# Substitutions in a minibinder against an SDR family oxidoreductase

The target is an SDR family oxidoreductase from Alphaproteobacteria.

Target sequence: MDLNLKGKKVIVTGGTRGIGAAIVDLFLSEGAEVAYCARSADQVTETVKAHQQKGCVVYGAAVDVSDKQAYLAWLRKAVDDLGGLDILVPNVSGGAQPGLEGWESAFSIDLMASVMACESMLEVLSKSSCGAITVITTISGLEQTGGPSAYGTLKAGLVSYCGQLSELAGAHGVRVNCVSPGPIMVKDGFWGQAEGQNPDMVAQVKARHHSGRLGTPEEVANAVVFLSSPQSSWITGTNLIIDGGFTKRIQF

Starting binder: SNSDEVMDLLIQMALAYFGDADDYDPDDPSGKNIEAFFKFIKKVSSGMDKLTPEEVREMFWDFLKDN

The predicted pose of the binder on its target:
Amino acid sequence: MDLNLKGKKVIVTGGTRGIGAAIVDLFLSEGAEVAYCARSADQVTETVKAHQQKGCVVYGAAVDVSDKQAYLAWLRKAVDDLGGLDILVPNVSGGAQPGLEGWESAFSIDLMASVMACESMLEVLSKSSCGAITVITTISGLEQTGGPSAYGTLKAGLVSYCGQLSELAGAHGVRVNCVSPGPIMVKDGFWGQAEGQNPDMVAQVKARHHSGRLGTPEEVANAVVFLSSPQSSWITGTNLIIDGGFTKRIQF
Amino acid sequence: SNSDEVMDLLIQMALAYFGDADDYDPDDPSGKNIEAFFKFIKKVSSGMDKLTPEEVREMFWDFLKDN
Repeated sequence: MDLNLKGKKVIVTGGTRGIGAAIVDLFLSEGAEVAYCARSADQVTETVKAHQQKGCVVYGAAVDVSDKQAYLAWLRKAVDDLGGLDILVPNVSGGAQPGLEGWESAFSIDLMASVMACESMLEVLSKSSCGAITVITTISGLEQTGGPSAYGTLKAGLVSYCGQLSELAGAHGVRVNCVSPGPIMVKDGFWGQAEGQNPDMVAQVKARHHSGRLGTPEEVANAVVFLSSPQSSWITGTNLIIDGGFTKRIQF
Repeated sequence: SNSDEVMDLLIQMALAYFGDADDYDPDDPSGKNIEAFFKFIKKVSSGMDKLTPEEVREMFWDFLKDN
């Protein structure tokens, strides 16, 4: 299947590692032009250099998305550098922070950074013949969390927001969908470290998947890039669970 | 079984609080919380047959206050 992504103009937030890096890599391999941000200036510099050496068209910036003025300025600059926008992928997440600080972080980074990107970019996306937004959420917004969780709560709010936004955006020819991953193995992330630290827990998590393993960032990227592509022109307002059968609910 | 329910809670807590952490720095507050959580999981796992789900939930909220 040709995804018809050559020359498409893409913004990905949080694009230097994990799921975000796999999303950027896949868009670039399909011939898209990608602007992305991350917190680490070193990781941005390294990944931009690597992509440019492959002949890819990329624009990277170190941005703290909780700095609202800098973040909005970067989003506008990314559109200018790309010369427009076809696809927006809000992926940035705040990481592990329990307590009240975790609630403030989840509000600012896991919810508002995505809302700000969607609302500030809707007009330019509406000028595209194939405008699309694909938001990275989580099954933790849809499942029990062992107690109140800021991350799970704000991601559930984001799922609801995307459904509501899809009605408004649809009037402007822009599709809006969520992708909710289950447990994903990232080498330098929590599950990569948990494999050495708590092997019994990781074995139990693996056993809850039909394939006996956690998902990969590339498996998530496949869904995100497909849903963002013109080939998904009849898909909007959905939340696609990508969890290898980890959750047992029948989806209607 | 209590041990199955306790393991369920540990997995839920890991997914909801820590499992989307792509950035690990032990000198960062978030990195220190992840390391402390690994120690918490180890403690609960060693006592899993003796702990109820409610006891584990209470231990976790106390853990969050202390870390």

All structures and binding effects here are computed predictions, not experimental measurements.

## Ala16His, Asp20Asn, Phe38Trp

Problem: Binder Ala16 touches target Thr145 and Ser149, Asp20 hydrogen-bonds to target Ser93 and Tyr151, and Phe38 rests against target Phe190 and the following helix. What do these substitutions do?

Solution: The variant ranks about level with the start, which remains the incumbent. His16 hydrogen-bonds to target backbone, Asn20 trades its partners for target Gly95 and Ala96, and Trp38 reaches target Met201. Gains and losses may cancel.

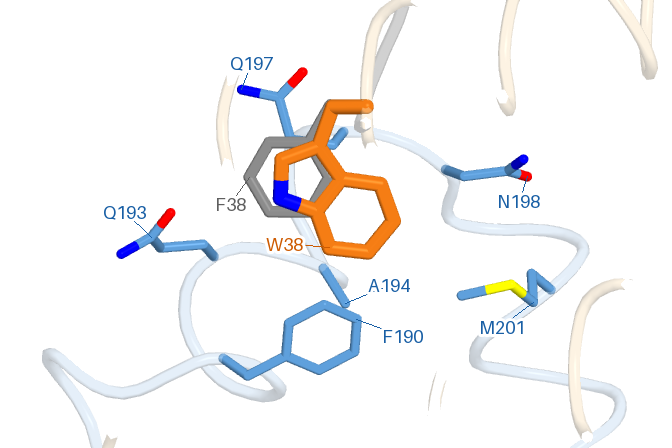
Phe38Trp, old side chain gray and new orange, with target residues including Phe190, Gln197 and Met201 in blue. Here and below, any dashes link polar atoms that lie close in one sampled model; a bond that most other predictions lack is treated as absent in the text.

## Ile11Tyr, Tyr17Thr, Phe38Asn

Problem: Ile11 lies against target Gln204, Val205, Arg208 and Phe246, Tyr17 hydrogen-bonds to target Pro148's backbone, and Phe38 covers target Phe190. Can all three change?

Solution: This variant ranks far lower, and no reliable complex emerges. Crowding at 11 or lost nonpolar surface at 38 could be responsible.

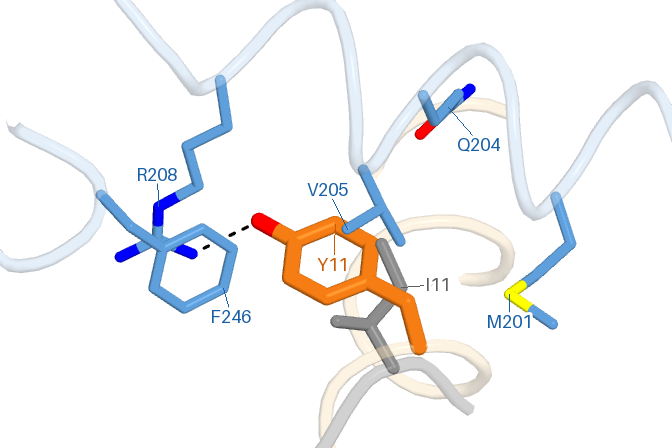
Ile11Tyr with target Gln204, Val205, Arg208 and Phe246.

## Asp23Asn, Phe37Tyr, Phe38Tyr

Problem: Asp23 forms a salt bridge with target Arg17, and both phenylalanines touch target Phe190. What follows from removing the charge and adding hydroxyls?

Solution: Predicted binding is essentially unchanged, so the incumbent stays. The salt bridge goes, both rings keep their contact, and Tyr38 hydrogen-bonds to target Phe190's backbone. Preserving the rings seems sufficient here.

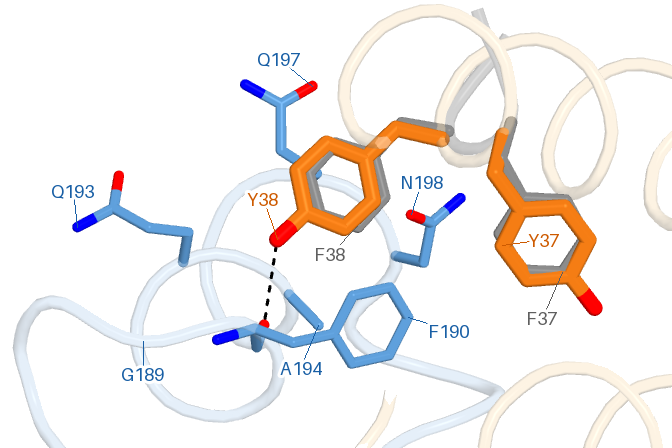
Phe38Tyr and Phe37Tyr with target Phe190, Gln193 and Gln197.

## Gln12Arg, Phe18Tyr, Asp22Gln

Problem: Gln12 contacts target Gln144 through Gly146, Phe18 touches target Ala96 and Phe190, and Asp22 meets target Arg17 and Val186. How does this combination fare?

Solution: It is predicted to bind more tightly and becomes the incumbent. Arg12 touches target Thr145, and Tyr18 stays on target Phe190. Gln22 reaches target Gly18 and hydrogen-bonds to target Ile19's backbone. That longer reach may help, though no substitution is tested alone.

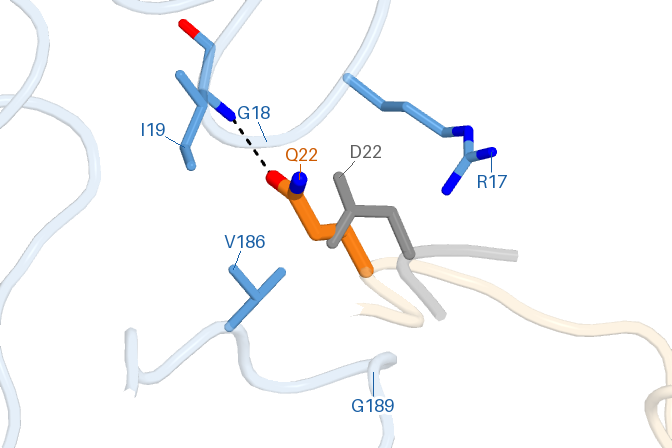
Asp22Gln with target Arg17, Gly18, Ile19 and Val186.

## Asp28Glu

Problem: Loop residue Asp28 has no lasting contact with the target. Does lengthening it matter?

Solution: The variant ranks higher, and Glu28 is carried forward. It makes no stable contact either. Binder Leu9 now touches target Gly146, but the contacts do not clearly explain the gain.

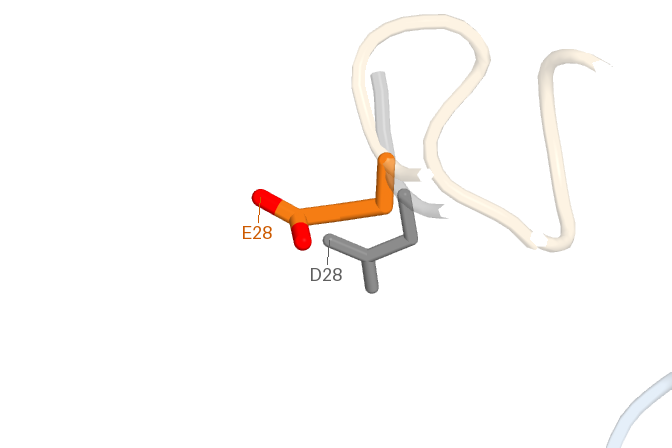
Asp28Glu, with no target residue near enough to draw.

## Ala21Tyr, Gln22Leu, Asp23Lys

Problem: Ala21 pairs backbones with target Phe190, Gln22 hydrogen-bonds to target Ile19, and Asp23 adjoins target Arg17. How does the loop take these substitutions?

Solution: Predicted binding is much weaker. Tyr21 keeps the backbone pairing, but Leu22 loses the hydrogen bond and Lys23 brings positive charge beside target Arg17. Repulsion and the missing bond are both plausible causes.

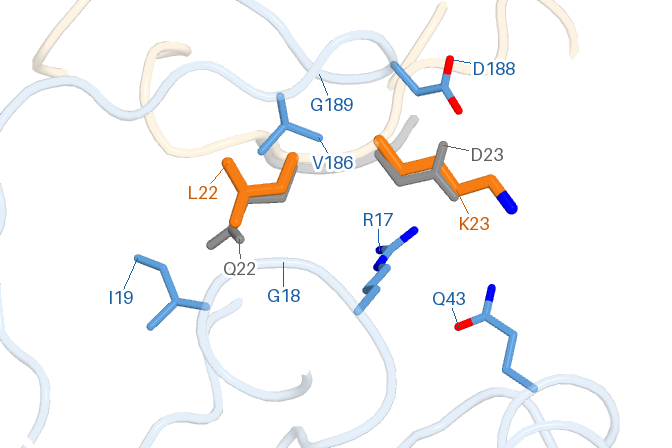
Gln22Leu and Asp23Lys with target Arg17, Ile19 and Val186.

## Leu10Phe, Ile11Gln, Lys42Leu

Problem: Leu10 grazes target Met201, Ile11 sits against target Val205 and its neighbors, and Lys42 hydrogen-bonds to target Gln197. What happens when they change together?

Solution: The ranking falls far lower, without a dependable bound structure. Both variants replacing Ile11 fare this way, suggesting that its compact nonpolar shape matters, although each carries other substitutions.

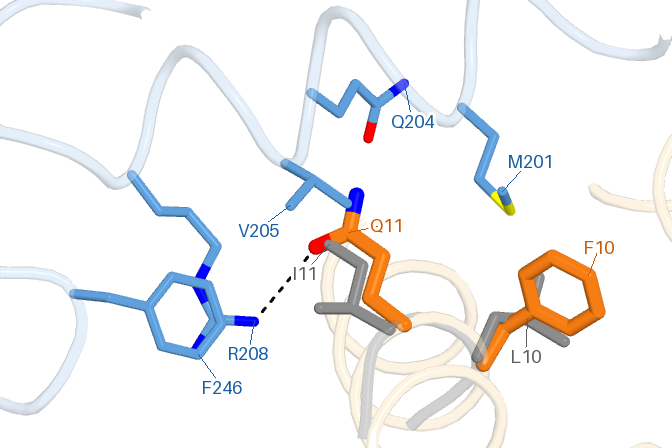
Ile11Gln and Leu10Phe with target Met201, Val205 and Phe246.

## Ala21Leu, Tyr24Lys, Ile34Val

Problem: Ala21 and Ile34 contact target Phe190, while Tyr24 lies on target Gly189 and Gln193. What is the effect here?

Solution: The variant is predicted to bind worse than the incumbent. Leu21 retains its backbone bond and Lys24 gains one with target Asp188, but Val34 only brushes target Phe190. Thinner cover over that ring may contribute.

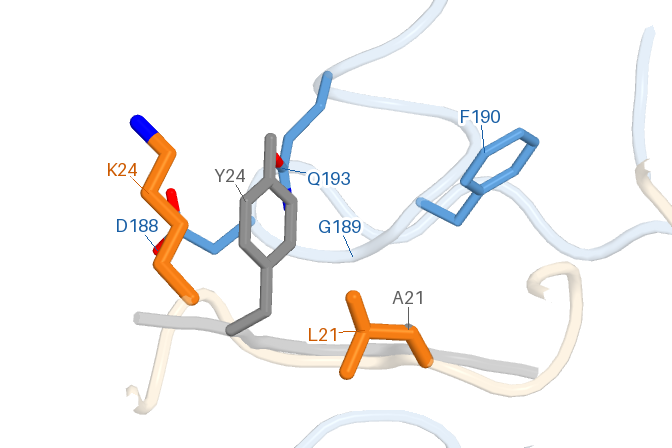
Tyr24Lys and Ala21Leu with target Asp188, Phe190 and Gln193.

## Met13Gln, Ala14Gln, Tyr17Lys

Problem: Met13 skims target Thr145 and Gly146, Ala14 nestles among target Phe190, Trp191 and Met201, and Tyr17 meets target Pro148 and Ser149. How do these polar replacements compare?

Solution: They rank far lower, and the binder cannot be placed with confidence. Gln14 is a likely cause, since it puts a longer, polar side chain into a close hydrophobic space.

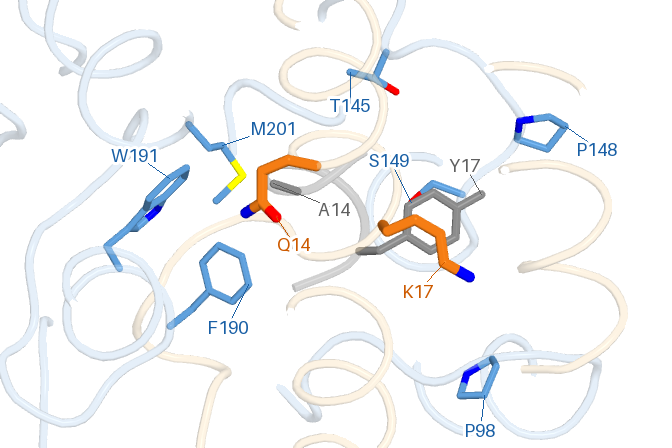
Ala14Gln and Tyr17Lys with target Pro148, Phe190, Trp191 and Met201.

## Arg12Lys, Asp23Arg, Phe37Arg

Problem: Arg12 hydrogen-bonds to target Gln144's backbone, Asp23 neighbors target Arg17, and Phe37 touches target Phe190. What do basic replacements bring?

Solution: This variant is predicted to bind far more weakly. Lys12 loses the hydrogen bond, Arg37 leaves target Phe190, and Arg23 approaches target Arg17. As with Lys23, charge repulsion may contribute.

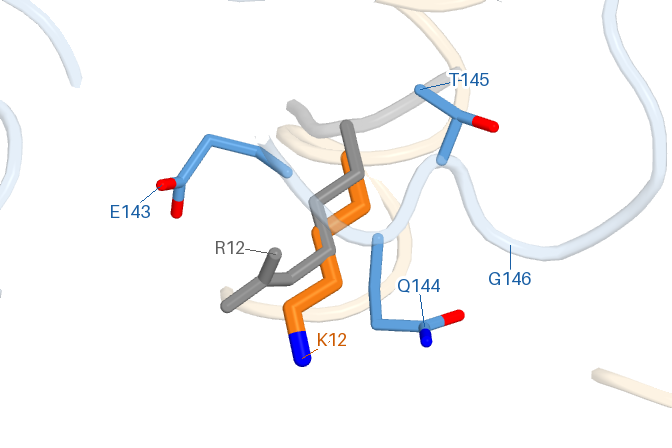
Arg12Lys with target Glu143, Gln144 and Thr145.

## Met13Leu, Ala16Gly, Asp23Gly

Problem: Met13 lightly contacts target Gly146, Ala16 touches target Thr145 and bonds to target Ser149, and Asp23 borders target Arg17. What comes of a leucine and two glycines?

Solution: Predicted binding is tighter, making this the incumbent. Leu13 settles against target Gly146, Gly16 keeps its backbone bond to target Ser149, and Gly23's backbone hydrogen-bonds to target Arg17. Glycine's flexibility may permit that approach, but the credit cannot be divided.

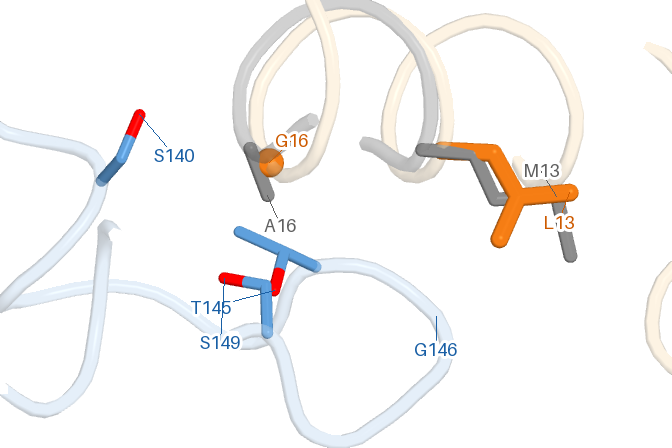
Ala16Gly and Met13Leu with target Thr145, Gly146 and Ser149.

## Gly23Leu, Asn33Asp, Phe38Tyr

Problem: Gly23 bonds to target Arg17, Asn33 rests on target Pro98, and Phe38 lies against target Phe190. Where does this variant rank?

Solution: It ranks far lower. Leu23 loses the backbone bond, and Asp33 scarcely reaches target Pro98. Tyr38 keeps its contacts and was tolerated earlier, so suspicion falls on the other two.

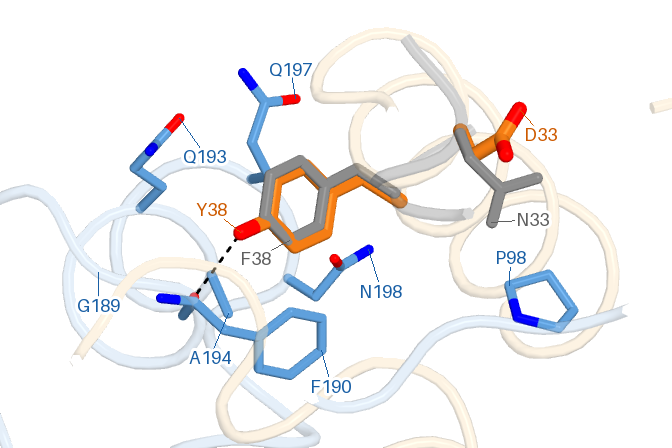
Phe38Tyr and Asn33Asp with target Pro98, Phe190 and Gln197.

## Pro53Val

Problem: Pro53, in the binder's third helix, has no persistent target contact. Does valine make a difference?

Solution: The ranking hardly moves, and proline stays. Val53 also remains clear of the target, which probably explains the tolerance.

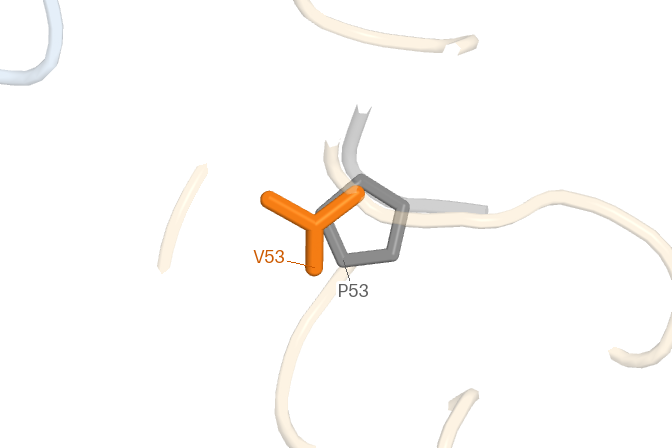
Pro53Val, with no target residue within drawing range.

## Leu15Phe, Ile41Met, Leu64His

Problem: Leu15 touches target Ile139 and Phe246 and bonds through its backbone to target Ser140. Ile41 meets target Asn198 and Met201, and Leu64 meets target Pro98. What do these substitutions yield?

Solution: The variant is predicted to bind much worse. Met41 and His64 keep their partners. Phe15 reaches target Gly182, Pro183 and Trp191 but loses target Phe246 and the backbone bond, so its bulk may displace the helix.

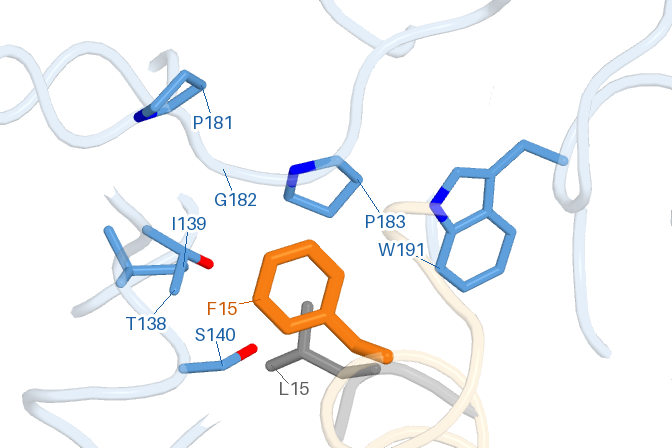
Leu15Phe with target Ile139, Ser140, Pro183 and Trp191.

## Tyr17Asn

Problem: Tyr17 touches target Gly147 and Ser149 and hydrogen-bonds to target Pro148's backbone. How much does its ring matter?

Solution: Predicted binding is about the same, and the incumbent stands. Asn17 makes only glancing contacts, so the ring appears dispensable. The earlier losses with Thr17 and Lys17 may therefore stem from their accompanying substitutions.

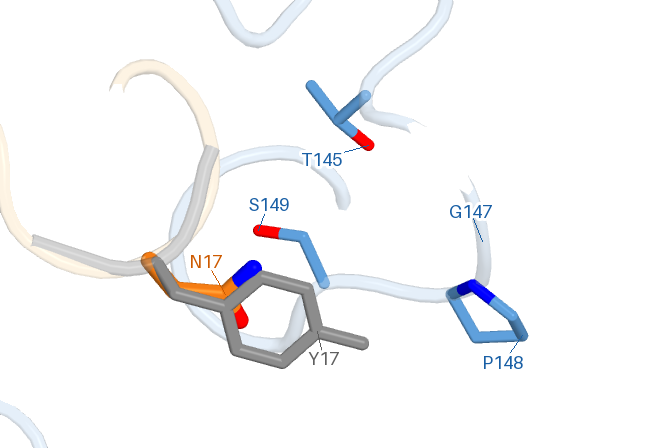
Tyr17Asn with target Thr145, Gly147, Pro148 and Ser149.

## What the predictions favor

The best design carries Gln12Arg, Met13Leu, Ala16Gly, Phe18Tyr, Asp22Gln, Asp23Gly and Asp28Glu. It ranks far higher than the start, with a confidently modelled interface.

Final binder: SNSDEVMDLLIRLALGYYGDAQGYDPDEPSGKNIEAFFKFIKKVSSGMDKLTPEEVREMFWDFLKDN

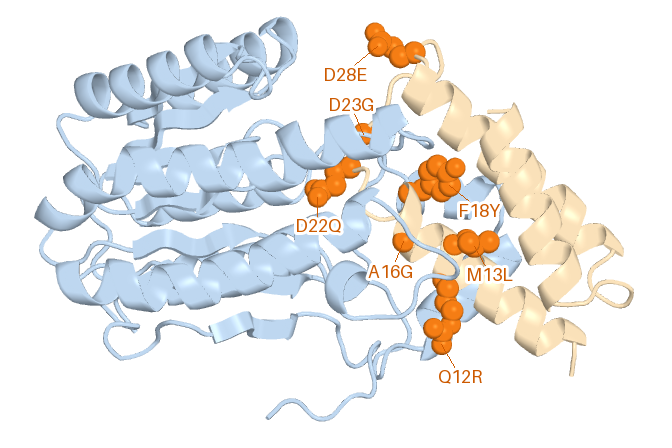
The final complex, target pale blue and binder pale orange, with side chains that differ from the start as orange spheres.

Most substitutions come in groups, so individual preferences are inferred. The predictions favor a hydrophobic center: binder Ile11 against target Val205, a small Ala14 beside target Trp191, and Leu15 by target Ile139. Around target Phe190 they favor aromatic rings at binder positions 18, 37 and 38, supported by Ile34.

In the binder's loop, they favor backbone hydrogen bonds from Gly19, Ala21 and Gly23, with Gln22 bonding to target Ile19. Glu28 helps for reasons that remain unclear, while positions 17 and 53 tolerate some change.

The predictions argue against larger or polar side chains at binder positions 11 and 14, an aromatic ring at 15, loss of the rings at 37 and 38, and leucine or positive charge at 23, beside target Arg17.